# Fitting a nanobody to a DUF6318 domain

How can a binder grip a surface where charged and polar side chains lie beside greasy ones? It must cover the hydrophobic groups while compensating any polar group it takes out of water. That is the problem posed by this helix-and-strand site on a DUF6318 domain-containing protein from Promicromonosporaceae.

Target sequence: MVIKPARPAAMDDDGPAGAEAAARYFLELDSYMQATGDTTEWEAMSHQSCEFCAKRRDQARQIAANGDIFSGGVSSVQVVDTYVQEPTTGLWPVDLELHESATTITDDSGEAVYRNAANSHRTIVKVGRRDNQWVIVVVGHAAS

Starting nanobody: EVQLVESGGGLVQAGGSLRLSCVASGITVDNYFMAWYRQPPGNERDWVATITFFGTSYADSVKGRFTVSRDNAKNTLYLQMNSLEPEDTATYYCWDRLNKIWGQGTLVTVSS

Computed backbone of the complex, before any changes:
């Protein structure tokens, strides 16, 4: 049973609190998208320059098209800091610790064809605004 | 034409190393699921390693010795095999799960 994450009211804030809420919500959408193939909200929040966003979308589409089942990979987000808005780009860098539960891909016979253990890693998400909506522009590692 | 072509197999002594290549044509190796399998003489095809967009996975018998990778610019999948043992003797195949295409295989023989 996979439940689509609800859009948090905090995303209505146009400052750093809204940026944090958008980053968290976006990362929480990932496992829903992978499990269901429903890319609608992920695509709506993805800036076209976000390579991570495009790869996750493509994976969800390919899993669904091939009849595989993605399970787990549930994201839990711990915000570490939200840095000052970048003056040149207008982006809010949200520095966070991302915890992902174990992932399994199974085929249509129920056989596990891929497994990845639960993990944690540091992530930076750069969030911008476009037409009064939050968009995700970069998802990457915190250290350059 | 659409194909996967493996190379790099051969005869090697136990403890040695080989790197296998799988060059794709007509399709891209940059997809959600590419894998290596092997078929020992007189046996069934066994899974060896998988690479996805965001991770790799290995059979227990090869963990720590084999590494799967890909070079999207060369449209090539690799299997680095270190610390080879006679039980690694097999024909090695690359597998594109998205397009359901096998390569023709490359023979690896590990002598004791």
């Amino acid at each position: 049973m996979v439940i689509k994450p609800a859009r948090p009211a905090a995303m209505d804030d146009d400052g750093p609190a809204g940026a944090e809420a958008a980053a968290r919500y976006f990362l929480e959408l990932d496992s829903y998208m992978q499990a269901t193939g429903d890319t609608t909200e992920w695509e709506a929040m993805s800036h076209q320059s976000c390579e991570f966003c495009a790869k996750r979308r493509d994976q969800a589409r390919q899993i669904a098209a091939n009849g595989d089942i993605f399970s787990g990979g549930v994201s839990s987000v711990q915000v570490v800091d939200t840095y000052v808005q970048e003056p040149t780009t207008g982006l809010w860098p949200v520095d966070l610790e991302l915890h992902e539960s174990a992932t399994t891909i199974t085929d249509d016979s129920g056989e596990a064809v891929y497994r990845n253990a639960a993990n944690s890693h540091r992530t930076i998400v750069k969030v911008g605004r476009r037409d009064n909506q939050w968009v995700i522009v970069v998802v990457g590692h915190a250290a350059s | 034409e659409v194909q996967l072509v493996e190379s790099g197999g051969g005869l090697v002594q136990a403890g040695g190393s080989l790197r296998l290549s799988c060059v794709a044509s007509g399709i891209t190796v940059d997809n959600y699921f590419m894998a290596w399998y092997r078929q020992p003489p007189g046996n069934e095809r066994d899974w060896v390693a998988t690479i996805t967009f965001f991770g790799t996975s290995y059979a227990d018998s090869v963990k720590g010795r084999f590494t799967v990778s890909r070079d999207n610019a060369k449209n090539t999948l690799y299997l680095q095999m270190n610390s080879l043992e006679p039980e690694d003797t097999a024909t090695y195949y690359c597998w594109d799960r998205l397009n359901k295409i096998w390569g023709q295989g490359t023979l690896v023989t590990v002598s004791s």

All structures and binding effects here are computed, not measured, and could be mistaken. Numbering runs sequentially along each chain, without an antibody scheme. Each variant is made from, and compared with, the current lead, initially the starting nanobody.

## F53I

Would dropping F53I from the panel mean missing a better binder?

Prediction: No, expected binding declines sharply. In CDR2, the binder's F53 rests against K55, D58, Q59 and Q62 of the target helix. With isoleucine, no reliable bound arrangement emerges, suggesting that this design depends on the broad ring. The starting nanobody remains the current lead.

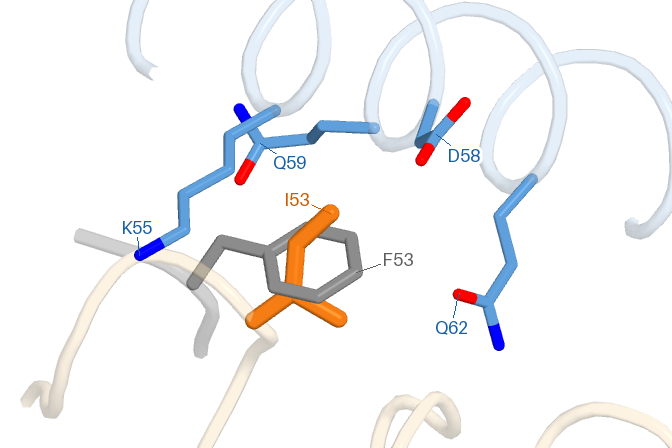
F53I beside target K55, D58, Q59 and Q62, with the old side chain gray, the new one orange and target residues blue. These views use one predicted model apiece and draw its polar contacts as dashes; the description keeps to bonds found in a majority of the models.

## F33L+F53I+S57G

Does F33L+F53I+S57G raise, lower or preserve binding?

Prediction: It lowers modelled binding greatly and is set aside. Besides altering position 53, it changes the binder's F33 in CDR1 and S57 in CDR2, which touch target V113 and Y114 respectively. The variant cannot be placed with confidence, and F53I alone could account for that.

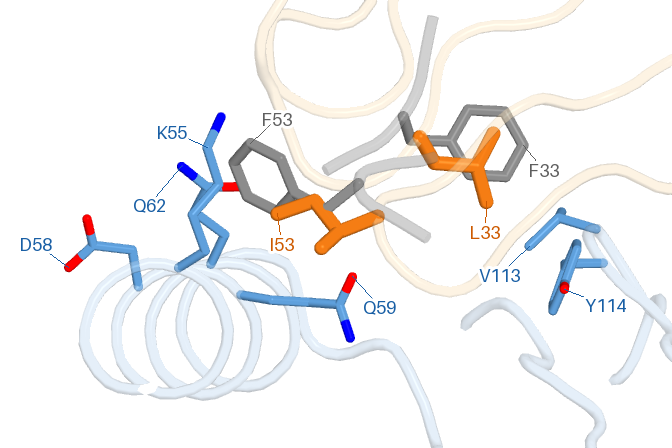
F53I and F33L with target K55, D58, Q59, Q62, V113 and Y114.

## F54T

Can the F54T variant out-bind the current lead?

Prediction: No, it is expected to fall far short. The binder's F54, in CDR2, lies against target F52, K55 and R56. Threonine offers much less hydrophobic surface, which may matter in this setting, though no dependable complex is available to show it. The lead is unchanged.

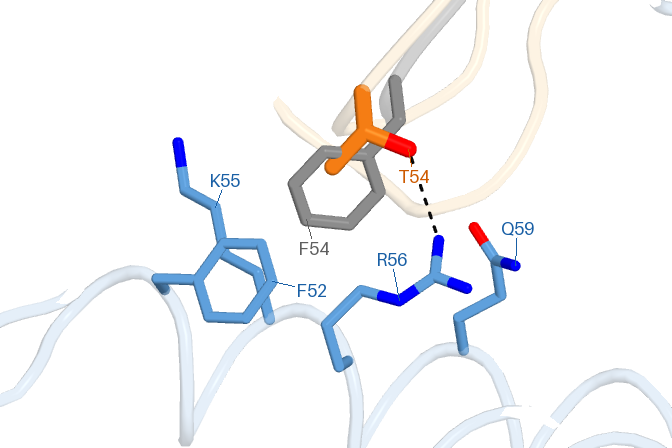
F54T near target F52, K55, R56 and Q59.

## Y32F

Would passing over Y32F forfeit a better binder?

Prediction: No, drop it; computed binding falls steeply. In CDR1, the binder's Y32 nestles among target Q59, Q62, I63 and N66, and its side chain hydrogen-bonds to N66 and D68. Phenylalanine lacks only the hydroxyl, yet its placement becomes uncertain, so that group probably helps anchor the loop.

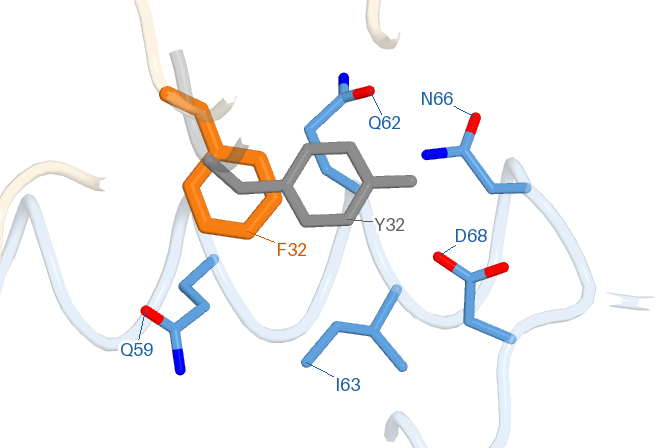
Y32F among target Q59, Q62, I63, N66 and D68.

## N31H+R97Y

Is binding raised, lowered or preserved by N31H+R97Y?

Prediction: Expected binding is much lower, so the lead stands. The binder's N31, in CDR1, only grazes target Q62, whereas its R97, in CDR3, forms a salt bridge with target D68 and touches V113. No convincing complex results. The lost charge is a plausible cause, but the replacements are not separated.

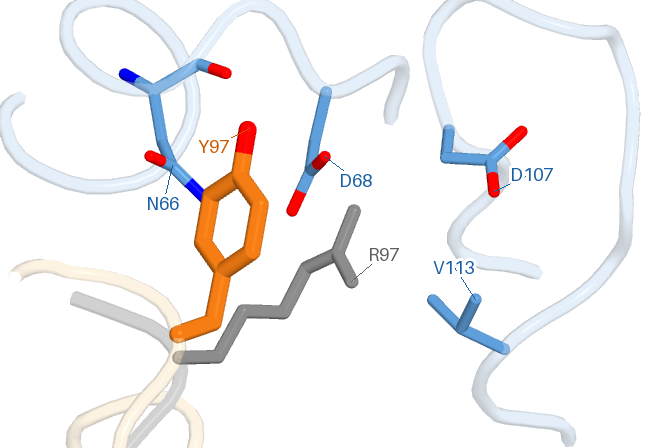
R97Y laid onto the earlier design's pose, with target N66, D68, D107 and V113.

## T52I

Can T52I out-bind the current lead?

Prediction: Yes, it is modelled to bind better. The binder's T52, in CDR2, touches target Y114; isoleucine keeps that contact and also reaches I105. A larger, nonpolar side chain appears to suit these hydrophobic strand residues. T52I is carried forward.

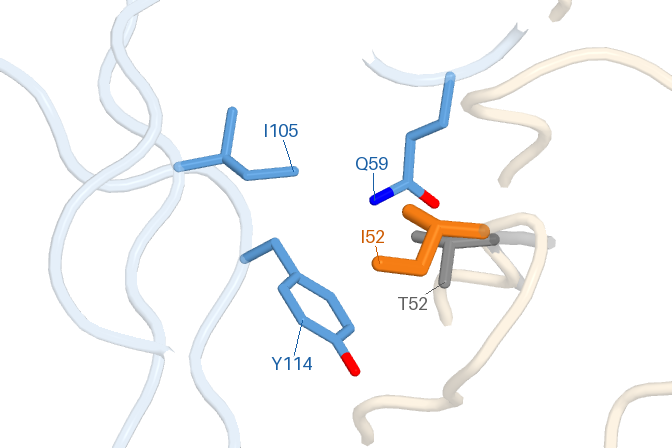
T52I with target Q59, I105 and Y114.

## Y32E+F53L+S57M

Would leaving out Y32E+F53L+S57M mean missing a better binder?

Prediction: No, leave it out; predicted binding drops heavily, with no trustworthy placement. In the lead, binder Y32 and F53 meet the target helix, while binder S57 touches target Y114 and hydrogen-bonds to the R115 backbone. Glutamate at 32 might be repelled by target D68, although any of the replacements could contribute.

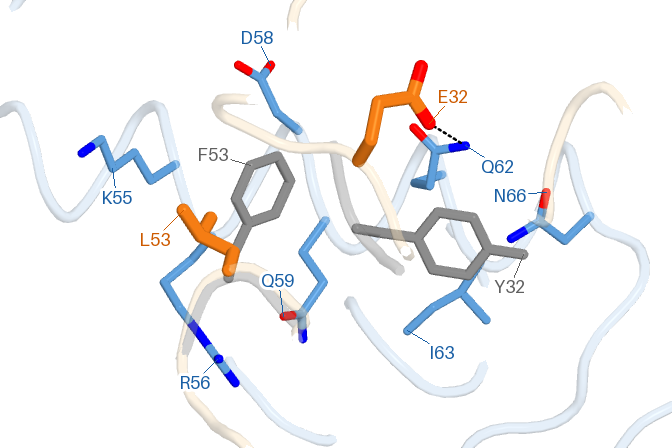
Y32E and F53L with target K55, R56, D58, Q59, Q62, I63 and N66.

## R97S

Does R97S raise, lower or preserve binding?

Prediction: It lowers computed binding. Serine hydrogen-bonds to target N66 but gives up arginine's salt bridge to D68 and contact with V113. Elsewhere, binder Y32 trades target N66 for I105, and binder W47 and T50 engage target V113. These gains apparently cannot replace the long, charged side chain, so R97 stays.

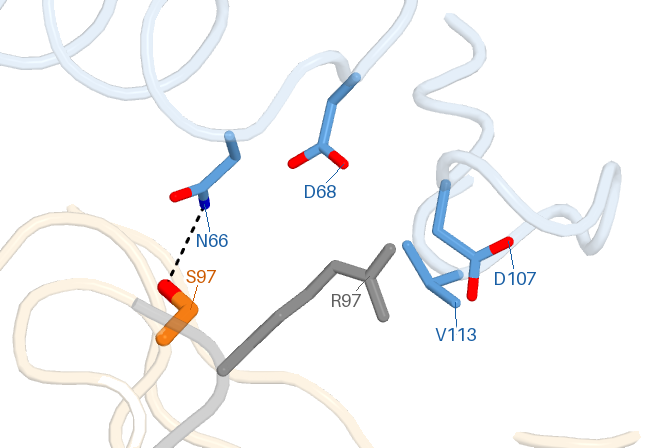
R97S beside target N66, D68, D107 and V113.

## F54T+S57G+L98V

Can F54T+S57G+L98V out-bind the current lead?

Prediction: Yes, expected binding improves, and all three replacements are carried forward. Binder T54 loses the ring's contacts with target F52 and K55, keeps R56, and hydrogen-bonds to Q59 through side chain and backbone. The binder's F53 backbone also bonds to Q59, while its Y32 loses the bond to target N66.

Binder G57 only skims target Y114 and R115, and binder V98, in CDR3, withdraws from target Q62. Since F54T alone fared badly in the starting design, its effect seems to depend on its companions or on I52. Glycine might let CDR2 settle differently.

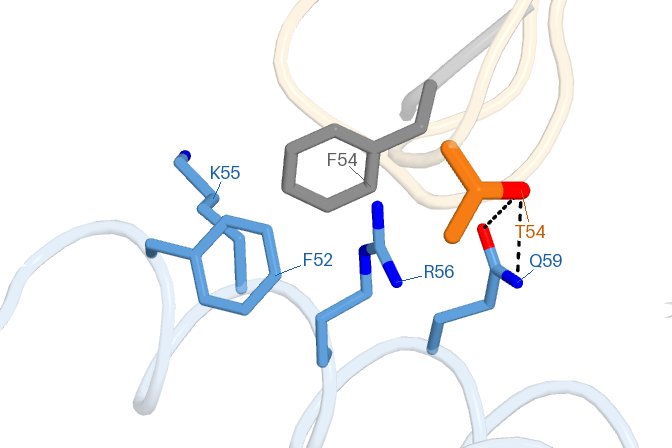
F54T with target F52, K55, R56 and Q59.

## R97S with F54T+S57G+L98V in place

Would skipping R97S on this lead mean missing a better binder?

Prediction: No, skip it; modelled binding declines severely. The binder's R97 still pairs with target D68 and touches V113, and this time serine yields no credible complex. That strengthens the inference that arginine helps hold CDR3 in place.

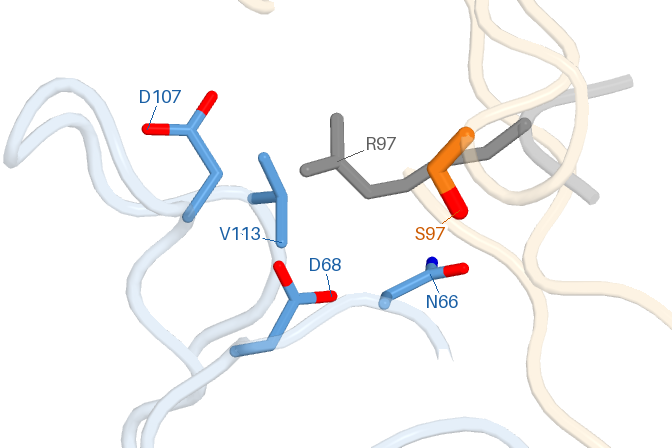
R97S near target N66, D68, D107 and V113.

## F33L

Is binding raised, lowered or preserved by F33L?

Prediction: Computed binding rises greatly, and F33L joins the lead. Leucine touches target V113 as phenylalanine did, but the binder's framework W47 now hydrogen-bonds to the V113 backbone and meets target Y114 and R115. Binder D30 and F53 let go of target K55, and binder Y32 loses its backbone bond to target Q62. The smaller side chain may allow closer seating against the strand, outweighing those helix losses.

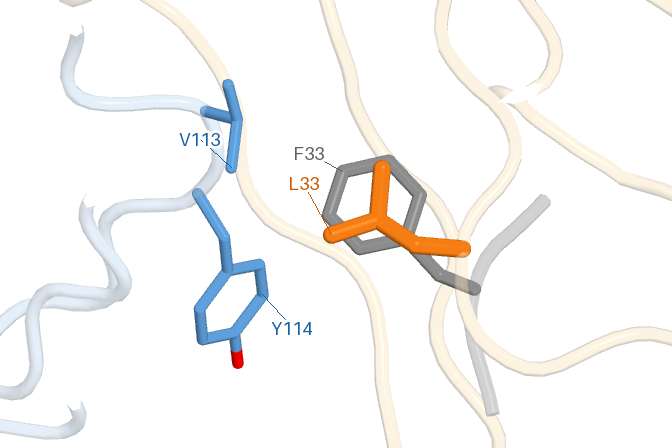
F33L beside target V113 and Y114.

## L33W+T50F

Can L33W+T50F out-bind the current lead?

Prediction: No, it is predicted to fall far short and is discarded. Binder L33 touches target V113, while binder T50, in CDR2, contacts V113 and Y114 and hydrogen-bonds to the V113 backbone. Bulky rings probably crowd this spot, and phenylalanine lacks threonine's hydroxyl, but there is no reliable structure to confirm either cause.

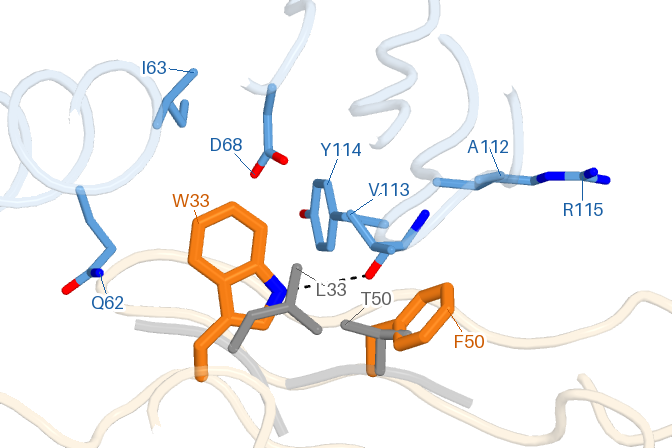
T50F and L33W with target residues including A112, V113, Y114 and R115.

## I52V

Would dropping I52V cost the panel a better binder?

Prediction: No, drop it; expected binding declines. Valine keeps target Y114 and touches Q59 but no longer reaches I105. Although binder F53 regains target K55 and a backbone bond to Q59, spanning I105 and Y114 appears more valuable, consistent with T52I.

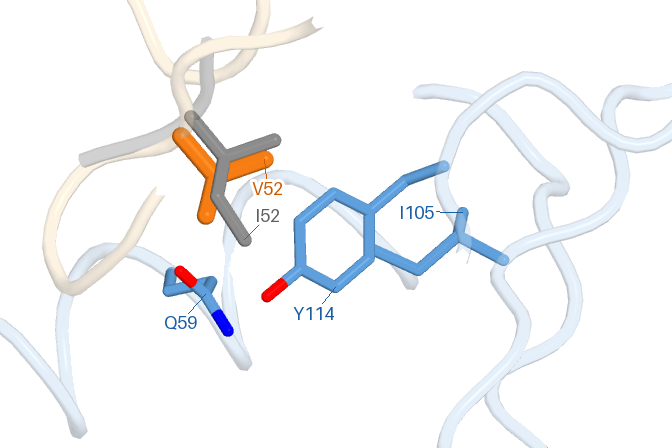
I52V with target Q59, I105 and Y114.

## F53T

Does F53T raise, lower or preserve binding?

Prediction: It lowers modelled binding and is not kept. Threonine exchanges target D58 for K55, retains Q59 and adds a backbone bond to it. Meanwhile, binder W47 loses its bond to target V113 and its contact with Y114, hinting that a change at the helix can loosen the strand side.

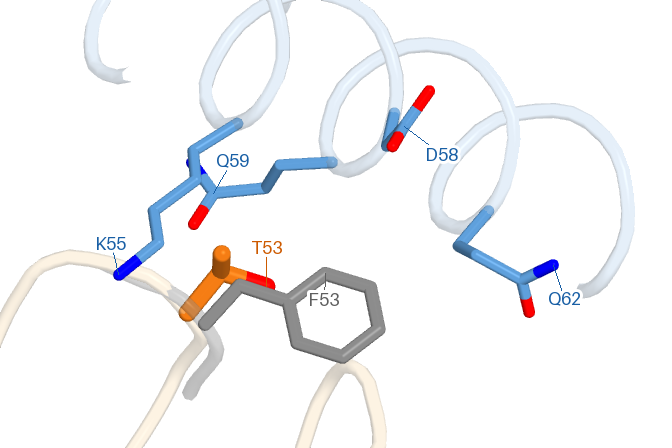
F53T beside target K55, D58, Q59 and Q62.

## N31S+F53I

Can N31S+F53I out-bind the current lead?

Prediction: Yes, it is expected to bind better, and both replacements are kept. Binder I53 retains target D58 and Q59 and adds K55, while position 31 makes no lasting contact before or after. The contacts point to isoleucine, though N31S could act indirectly. F53I fared poorly in the starting design, so its surroundings seem to matter.

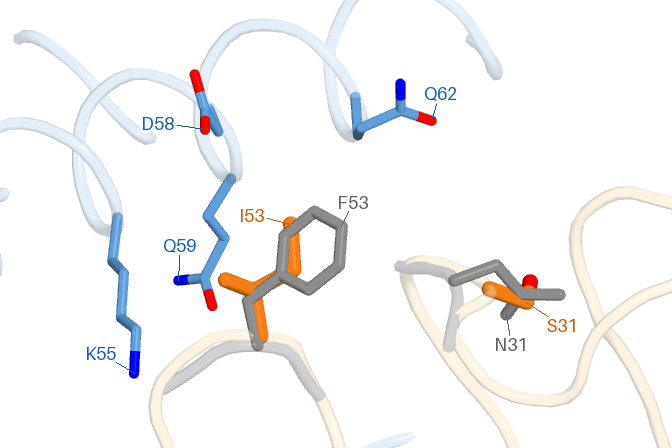
F53I and N31S with target K55, D58, Q59 and Q62.

## T54H

Would omitting T54H mean missing a better binder?

Prediction: No, omit it; computed binding weakens sharply. Binder T54 touches target K55, R56 and Q59, and its hydroxyl bonds to R56 and Q59. Histidine reaches target F52 but holds R56 and Q59 through backbone hydrogen bonds in place of those hydroxyl bonds, and binder W47 loses target Y114. A small hydroxyl-bearing residue seems to fit this version of the loop better.

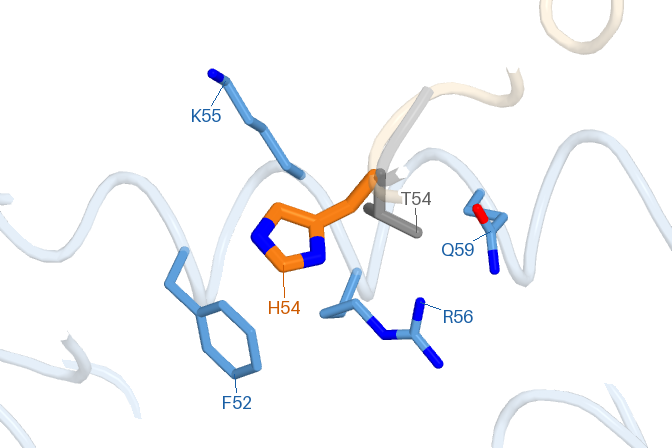
T54H near target F52, K55, R56 and Q59.

## Which design comes out ahead?

The best design carries N31S+F33L+T52I+F53I+F54T+S57G+L98V. It is predicted to bind far better than the starting nanobody, with a confidently modelled interface.

Final sequence: EVQLVESGGGLVQAGGSLRLSCVASGITVDSYLMAWYRQPPGNERDWVATIIITGTGYADSVKGRFTVSRDNAKNTLYLQMNSLEPEDTATYYCWDRVNKIWGQGTLVTVSS

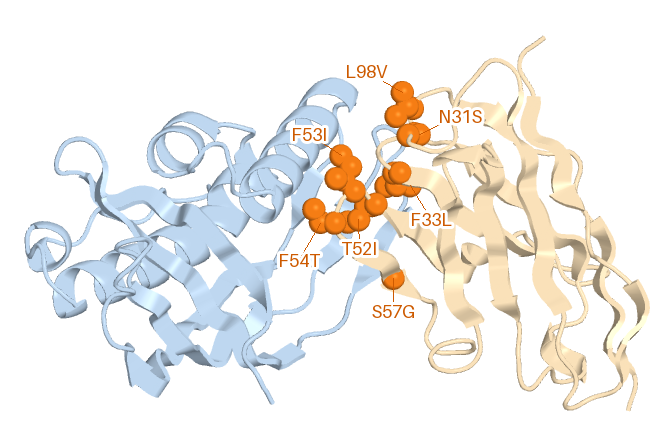
The whole final complex, with the target pale blue, the binder pale orange and side chains that differ from the start as orange spheres.

## What does this target want from a binder?

The predictions favor polar anchors facing target D68: tyrosine at binder position 32, hydroxyl included, and arginine at 97. In the final model, binder R97 and K100 also form salt bridges with target D108.

Against the target's strand residues I105, V113 and Y114, they favor medium-sized aliphatic side chains, leucine at 33 and isoleucine at 52, supported by binder W47, T50 and W95. Along the target helix from K55 to Q59, they favor isoleucine at 53 and a hydrogen-bonding threonine at 54. Those two preferences are conditional, since each appears only alongside other replacements and fares badly alone in the starting design.

The predictions argue against removing the binder's Y32 hydroxyl or R97 charge, shortening I52, or putting large rings at 33 and 50 together. Once CDR2 carries I52, T54 and G57, they also disfavor threonine at 53 and histidine at 54.